The target is a PilZ domain protein from Candidatus Omnitrophota, annotated as a type IV pilus assembly protein; the sequence may be one domain of it. PilZ domains are best known as binders of the bacterial second messenger cyclic di-GMP.

Target sequence: MPRIKTHVPIRYKKLHGGESSEGCGSLSKNISTGGIHFRTNEFISMASRLILEIDLPMLNKPIRAISKVAWIRKAGSSDDYEVGNQFLEISKKDKALLSEYVDSVSLYNNEGTTPTEKK

The binder is a nanobody, a single antibody domain that usually meets its target through three loops, CDR1, CDR2 and CDR3.

Starting binder sequence: QVQLVESGGGLVQAGDSLRLACAASGITSSIKTMGWFRQAPGKEREYIARILVRVGTAYYADSVKGRYTISRDNAKNTAYLQMNSLKPEDTANYYCAAAEGLVWDGSESEFDYWGQGTQVTVSS

Backbone model:
């Protein structure tokens, strides 16, 4: 699964049994078809589950997934963290859209490395 | 495809409780979210509650928070709506809905499948 560096808007909510919570907004750092890395201003314990809303470019609506926090680390100040997430649940339709996005960015990056021979 | 069948509606008195059920059949493994809506006469259909089927997390509209509970029986592919402290303004046709996606909020457009509805009438 290729992981691409991309900064797309995301929102997330912590999953709680039977409770609702407000979503928090952030930007991704990188994404693959199996997971997403983003920054947050709060600590989130390992094994926490999140529902994610990911605003891929050129889509009319975001894609959605449930994830599990696979790792967390401090990033700068005491309230800044980076969070690696593994997707646990994503609809077939949304996974296909994500795969198309990841493939398109991967192809663009490869093309972006060779056009300079003709200035 | 998915079919949804609601049951448990009827005529009750203010203050009573009632439990609605929504049985899903067909290719139910694709369903990620089940929810309930209602439509009172002359009004637009109103979101009530939803449950993320696999993880079991539930969400509620403010109008019913604290009085209604959505739950699910995985073995039966059935969602339930427990309605307590019913009021005359709860009188409506209640619809079960289901989505193949994870539904973020109560938008009607997020749901793919709909039941026929079951009438709940609350007399004063």
């Amino acid at each position: 699964m290729p992981r691409i560096k991309t900064h797309v808007p995301i929102r997330y909510k912590k999953l709680h049994g039977g409770e609702s919570s407000e979503g928090c907004g952030s930007l991704s750092k990188n994404i693959s078809t199996g997971g997403i890395h983003f920054r947050t201003n709060e600590f989130i314990s390992m094994a926490s589950r999140l529902i994610l809303e990911i605003d891929l470019p050129m889509l009319n609506k975001p894609i959605r997934a449930i994830s599990k926090v696979a790792w967390i680390r401090k990033a700068g100040s005491s309230d800044d963290y980076e969070v690696g997430n593994q997707f646990l649940e994503i609809s077939k339709k949304d996974k296909a859209l994500l795969s198309e996005y990841v493939d398109s960015v991967s192809l663009y990056n490869n093309e972006g490395t060779t056009p300079t021979e003709k200035k | 495809q998915v079919q949804l069948v609601e049951s448990g509606g009827g005529l009750v008195q203010a203050g009573d409780s009632l439990r609605l059920a929504c049985a899903a059949s067909g290719i139910t493994s694709s369903i990620k979210t089940m929810g309930w809506f209602r439509q009172a006469p002359g009004k637009e259909r109103e979101y009530i509650a939803r449950i993320l089927v696999r993880v079991g997390t539930a969400y509620y509209a403010d109008s019913v928070k604290g009085r209604y509970t959505i739950s699910r029986d995985n073995a039966k592919n059935t969602a339930y709506l427990q309605m307590n402290s019913l009021k005359p303004e709860d009188t409506a046709n209640y619809y079960c809905a289901a989505a193949e996606g994870l539904v973020w909020d109560g938008s009607e457009s997020e749901f793919d499948y709909w039941g026929q509805g079951t009438q709940v009438t609350v007399s004063s």

Residues are numbered sequentially along each chain as shown, not by an antibody scheme. No molecule described here has been made or tested in a laboratory; the structures and the binding outcomes alike are computed.

The site on the target is built mainly from strands, with a few loop residues and one helical residue at its edge. It mixes three kinds of surface. Target Leu15, Ile51, Leu52, Ala65 and Ile66 are hydrophobic. Target Arg11, Lys13, Arg49, Arg64 and Lys92 are positively charged, and target Glu22, Glu53 and Glu89 are negatively charged.

In the starting model, binder CDR3 supplies Leu102, Trp104 and Glu110, which meet the strand surface around target Lys13 and Arg64. Binder CDR2 lies near target Leu15, Ile66 and Glu89, and binder Lys32 in CDR1 forms a salt bridge with target Glu89. Each variant below was made from the running best, and replaced it only if it scored higher.

## Leu102→Ser in CDR3

This variant changed binder Leu102→Ser, and it was far inferior by the score, so the starting design remained the running best. Leu102 had rested against target Arg64, Ala65 and Ile66, while its backbone hydrogen-bonded to Arg64. With Ser102 the model settled on no trustworthy pose, so there are no new contacts to read. A likely reason is that serine is too small and polar to replace leucine's hydrophobic contact with Ala65 and Ile66.

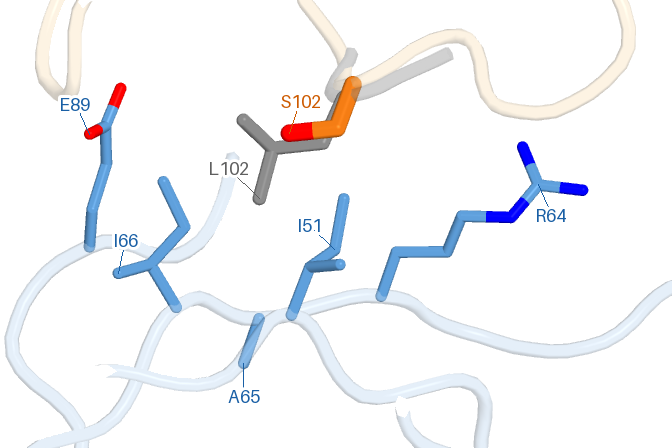
Binder Leu102→Ser, laid onto the earlier design's pose, with the old side chain in gray, the new one in orange and target residues Ile51, Arg64, Ala65, Ile66 and Glu89 in blue. These views use one predicted model apiece and draw its polar contacts as dashes; a bond that most other predictions lack is treated as absent in the text.

## Val103→His in CDR3

Next came Val103→His, one position along the same binder loop. The calculation strongly disfavored it, and the running best stayed as it was. Val103 had made only slight contact with target Arg64, yet the histidine variant gave no reliable pose. So small a contact does not explain so large a loss, and the cause remains open.

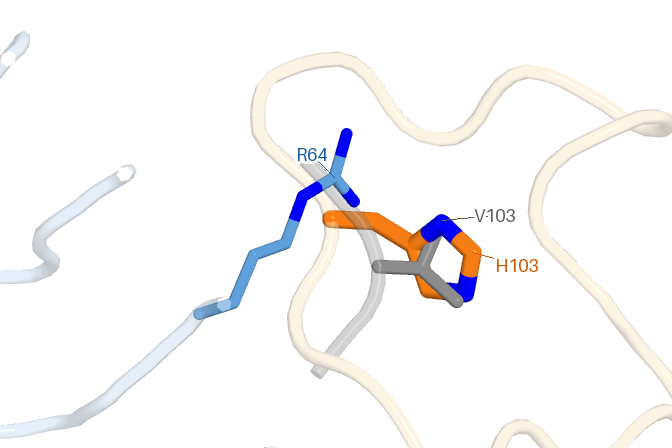
Binder Val103→His beside target Arg64.

## Val55→Ile in CDR2

Here binder Val55, in CDR2, was changed to isoleucine. The score barely moved, and the change was not carried forward. Valine had packed against target Leu15 and Ile66, and isoleucine did the same. The two side chains are both hydrophobic and differ by a single carbon, which probably accounts for the near tie.

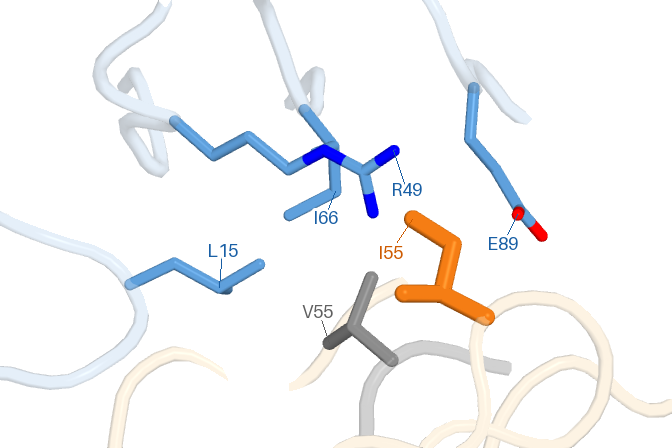
Binder Val55→Ile near target Leu15, Arg49, Ile66 and Glu89.

## Tyr59→Phe in CDR2

The change Tyr59→Phe removed one hydroxyl group from a binder residue near the end of CDR2. This variant scored above the starting design and became the running best. Tyr59 had lightly touched target Lys13, Leu15, Glu19 and Ile51; Phe59 instead packed against Glu19. Elsewhere, binder Val55 lost its contact with target Ile66. With one contact firmer and another gone, the contacts do not clearly explain the gain.

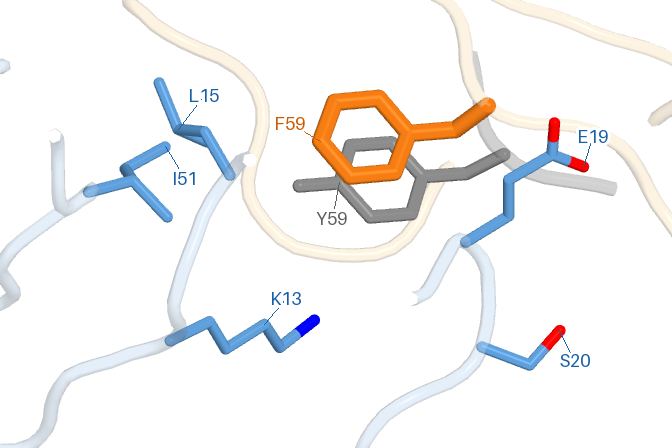
Binder Tyr59→Phe with target Lys13, Leu15, Glu19, Ser20 and Ile51.

## Phe59→Asn in CDR2

The same binder position was then changed from phenylalanine to asparagine. Predicted binding was about level with the running best, which kept Phe59. Asn59 held no steady contact with the target, so the packing on target Glu19 disappeared, while binder Val55 regained its contact with target Ile66. One contact may have offset the other, which would suggest that the Phe59 contact with Glu19 is not indispensable.

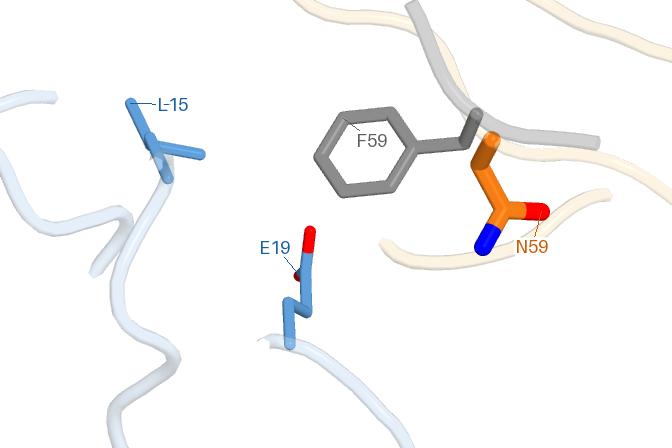
Binder Phe59→Asn near target Leu15 and Glu19.

## Trp104→Glu in CDR3

In this variant binder Trp104, in CDR3, became glutamate. It scored far below the running best and was dropped. Trp104 had the broadest contact of any binder residue: it packed against target Arg11, Tyr12, Lys13, Ile51, Leu52, Glu53 and Arg64, and its backbone hydrogen-bonded to Lys13. Glu104 left the model without a dependable pose. Negative charge might seem to suit a patch containing Arg11, Lys13 and Arg64, but it probably could not make up for the lost aromatic surface.

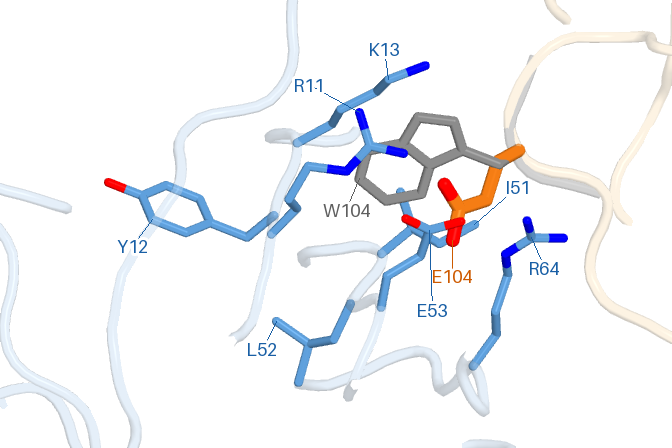
Binder Trp104→Glu, laid onto the earlier design's pose, with target Arg11, Tyr12, Lys13, Ile51, Leu52, Glu53 and Arg64.

## Phe59→Gln in CDR2

Returning to position 59, this variant carried Phe59→Gln. It was much inferior by the score, and Phe59 was retained. The packing on target Glu19 had no readable replacement, because the model reached no convincing pose. Polarity alone cannot be the explanation, since asparagine, the shorter side chain with the same amide group, had scored level here. The contacts leave the difference unexplained.

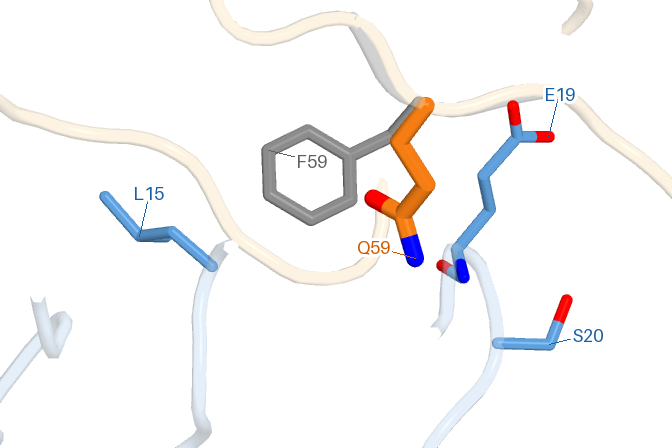
Binder Phe59→Gln, laid onto the earlier design's pose, with target Leu15, Glu19 and Ser20.

## Leu52→Met in CDR2

Binder Leu52, also in CDR2, was changed to methionine. Predicted binding was weaker, and the running best was unchanged. Locally the contacts looked fuller: Leu52 had only brushed target Leu15 and Ile66, whereas Met52 packed against both. At the same time binder Phe59 lost its packing on target Glu19. That loss may have contributed, but the contacts do not settle the matter.

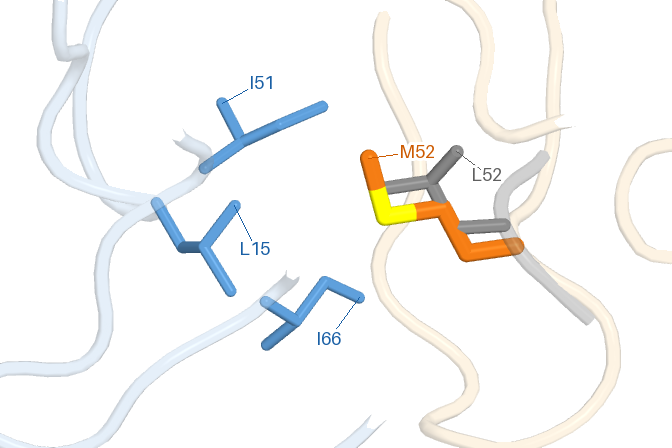
Binder Leu52→Met near target Leu15, Ile51 and Ile66.

## Arg50→Asp in CDR2

This change, Arg50→Asp, reversed the charge of a binder residue lying close to target Lys13. The calculation disfavored it heavily, so Arg50 stayed. Arginine and lysine are both positive, and an aspartate might have been expected to relieve their repulsion. Instead no firm pose emerged, and the contacts offer no reason why.

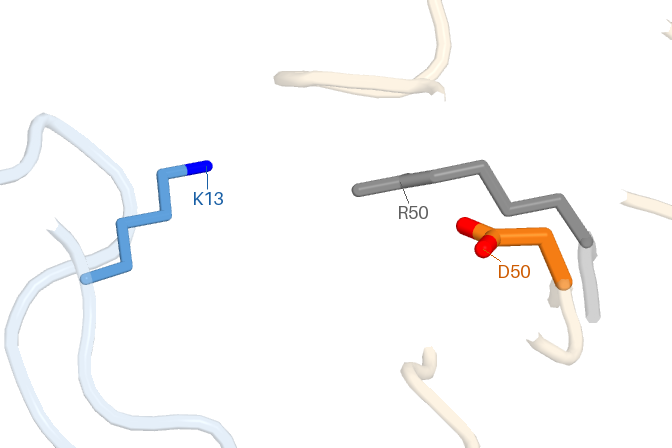
Binder Arg50→Asp beside target Lys13.

## Glu110→Lys in CDR3

Binder Glu110, toward the end of CDR3, was changed to lysine. The variant ranked far below the running best and was not kept. Glu110 had formed a salt bridge with target Arg64; with Lys110 the model found no pose that could be relied on. The probable reason is charge, since lysine would set a positive group against the positive arginine.

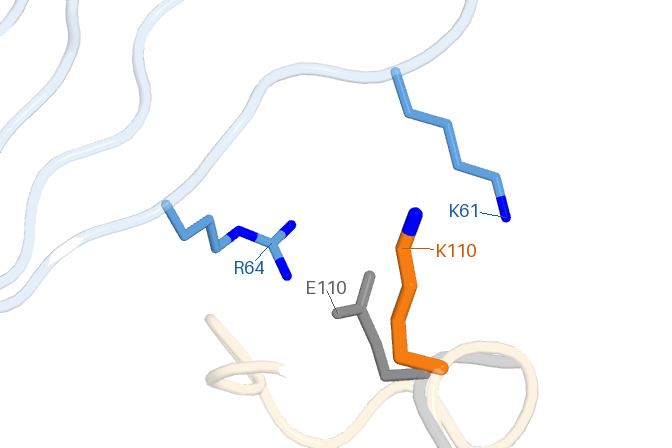
Binder Glu110→Lys, laid onto the earlier design's pose, with target Lys61 and Arg64.

## Glu110→Gln in CDR3

A gentler change at the same position, Glu110→Gln, kept nearly the same size but removed the charge. It too was far inferior by the score, and Glu110 remained. Again the salt bridge with target Arg64 was the contact at stake, and again no credible pose was returned. Since glutamine brings no repulsive charge, the result suggests that the negative charge itself matters here.

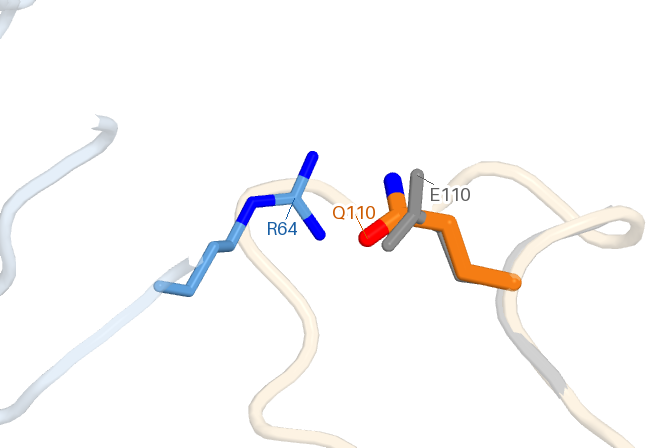
Binder Glu110→Gln, laid onto the earlier design's pose, with target Arg64.

## Trp104→Gln in CDR3

This variant replaced binder Trp104 with glutamine, a neutral polar residue. Its score fell far short, and the running best kept its tryptophan. The contacts at stake were the same broad set, running from target Arg11 to Arg64, and the model once more gave no pose worth reading. Glutamate had also failed to substitute here, so the shared lack of a large aromatic surface is the likelier cause than charge.

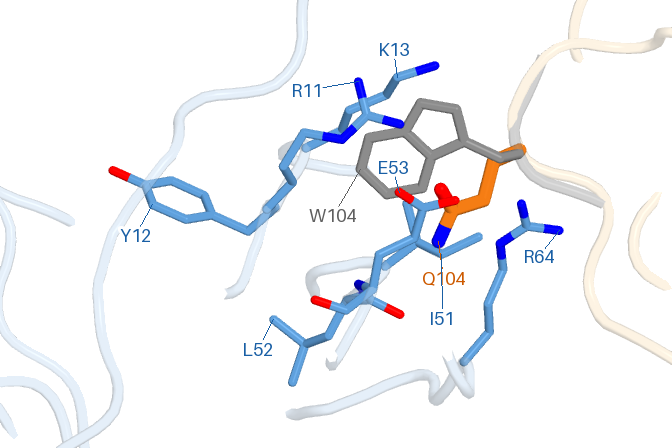
Binder Trp104→Gln, laid onto the earlier design's pose, with target Arg11, Tyr12, Lys13, Ile51, Leu52, Glu53 and Arg64.

## Phe59→His in CDR2

Position 59 was tested again with Phe59→His. Predicted binding was far weaker, and the change was discarded. Phe59 had packed on target Glu19, but the histidine variant produced no settled pose. Histidine is also a ring, so an aromatic shape was evidently not enough by itself; beyond that, the contacts give no explanation.

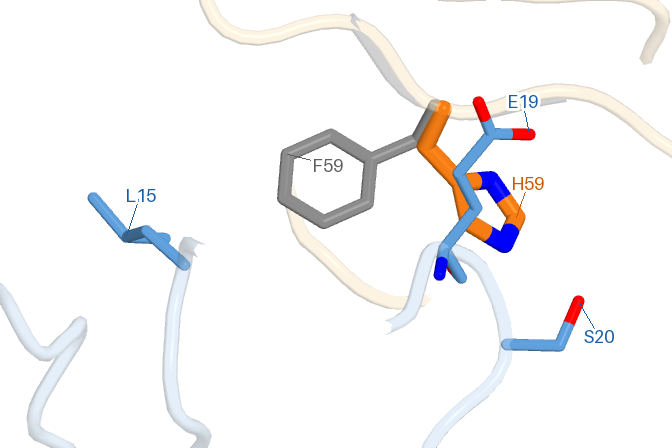
Binder Phe59→His, laid onto the earlier design's pose, with target Leu15, Glu19 and Ser20.

## Ser30→Asp in CDR1

The change Ser30→Asp placed a negative charge in binder CDR1. It was favored by the calculation and became the running best, now carrying Phe59 and Asp30. Ser30 had made no steady contact with the target. Asp30 packed against target Lys92 and formed a salt bridge with it. Pairing opposite charges is the likely source of the gain.

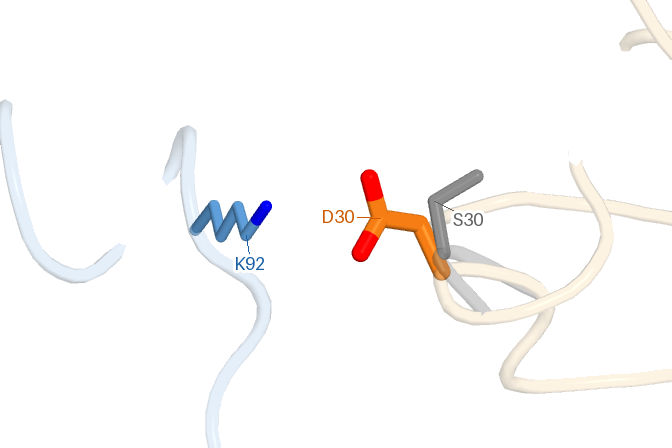
Binder Ser30→Asp near target Lys92.

## Phe59→Leu in CDR2

With Asp30 in place, binder Phe59 was changed to leucine. This variant was inferior by the score, so Phe59 stayed. Phe59 was by now only lightly touching target Leu15, Gly18 and Glu19, and Leu59 packed on Glu19. Binder Val55 also gained a backbone hydrogen bond to target Arg49. Against these gains, binder Asp30 lost both its packing and its salt bridge with target Lys92, which may be why the variant fell behind.

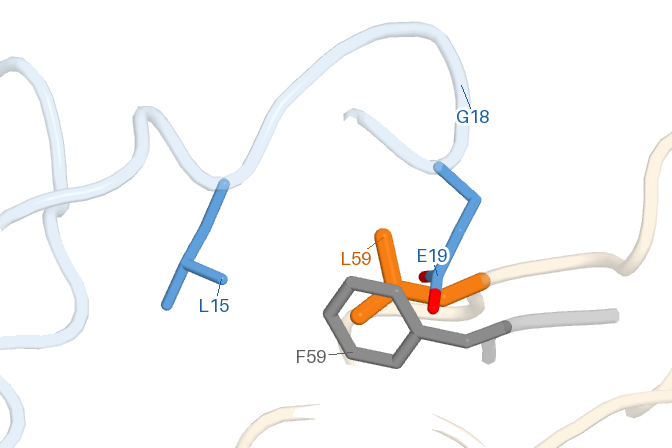
Binder Phe59→Leu with target Leu15, Gly18 and Glu19.

## Arg50→Gln in CDR2

Binder Arg50 was next changed to glutamine, removing its charge without reversing it. The score was practically unchanged, and Arg50 was kept. Arginine had sat near the like-charged target Lys13; Gln50 made no steady contact with the target at all. Any repulsion between Arg50 and Lys13 therefore seems to cost little in the model.

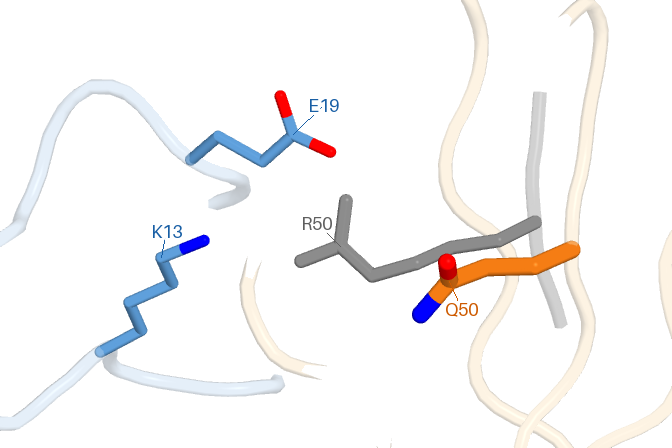
Binder Arg50→Gln near target Lys13 and Glu19.

## Val55→Glu in CDR2

This variant put a charged residue, glutamate, at binder position 55. It scored above the running best and replaced it. Val55 had been lightly touching target Leu15, Arg49, Ile66 and Glu89. Glu55 packed against Leu15, Arg49 and Ile66, and its backbone hydrogen-bonded to Glu89. Binder Asp30 lost its packing on target Lys92, and binder Lys32 its packing on Glu89, though both kept their salt bridges. The negative charge of Glu55 probably suits the nearby positive Arg49.

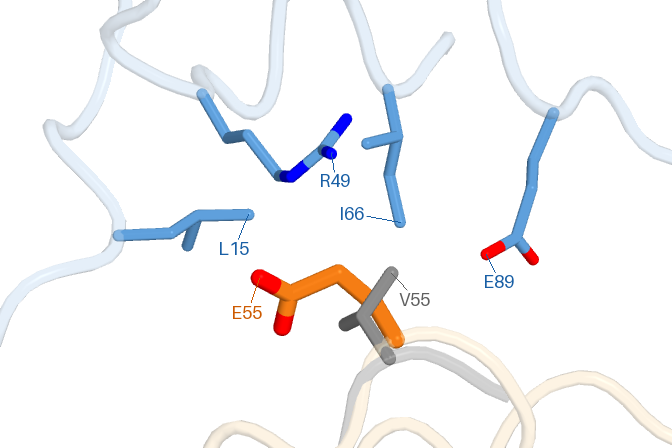
Binder Val55→Glu with target Leu15, Arg49, Ile66 and Glu89.

## The overall best

The last variant was the overall best. It carries Ser30→Asp, Val55→Glu and Tyr59→Phe, and it is far superior to the starting design by the score, with a confidently predicted interface.

Final binder sequence: QVQLVESGGGLVQAGDSLRLACAASGITSDIKTMGWFRQAPGKEREYIARILVREGTAFYADSVKGRYTISRDNAKNTAYLQMNSLKPEDTANYYCAAAEGLVWDGSESEFDYWGQGTQVTVSS

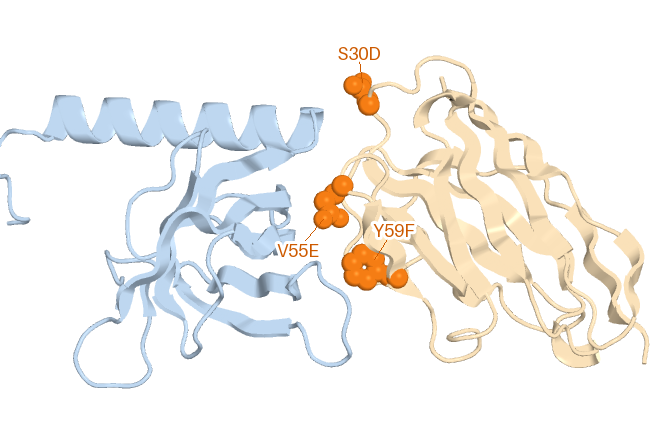
The whole final complex, with the target in pale blue, the binder in pale orange and the side chains that differ from the start shown as orange spheres.

## What this target wants from a binder

The predictions favor a binder whose CDR3 holds the strand surface around target Lys13 and Arg64. Position 104 calls for a large aromatic side chain: tryptophan spans much of the site, and neither glutamate nor glutamine could stand in for it. Position 110 calls for negative charge opposite target Arg64, as both the neutral and the positive replacement fared far worse. Position 102 appears to need a hydrophobic side chain against target Ala65 and Ile66, though only serine was tried there. Position 103 did not accept histidine, for reasons the contacts do not show.

Around this core, the predictions favor acidic residues placed near the target's positive ones. Aspartate at position 30 pairs with target Lys92, and glutamate at position 55 sits by target Arg49 while still packing on Leu15 and Ile66. Isoleucine at 55 merely matched valine. Negative charge is not a general remedy, however: aspartate at position 50, near target Lys13, was far worse, while neutral glutamine there made no real difference.

Position 59 is best left as phenylalanine. Asparagine came level with it, leucine was worse, and glutamine and histidine were far worse, a pattern that no single property explains. At position 52, leucine outscored methionine even though methionine made more local contact. The changes to avoid, then, are those that remove the tryptophan at 104, the negative charge at 110 or the hydrophobic side chain at 102. A fuller contact at one position is no guarantee of a better score, because contacts elsewhere can shift at the same time.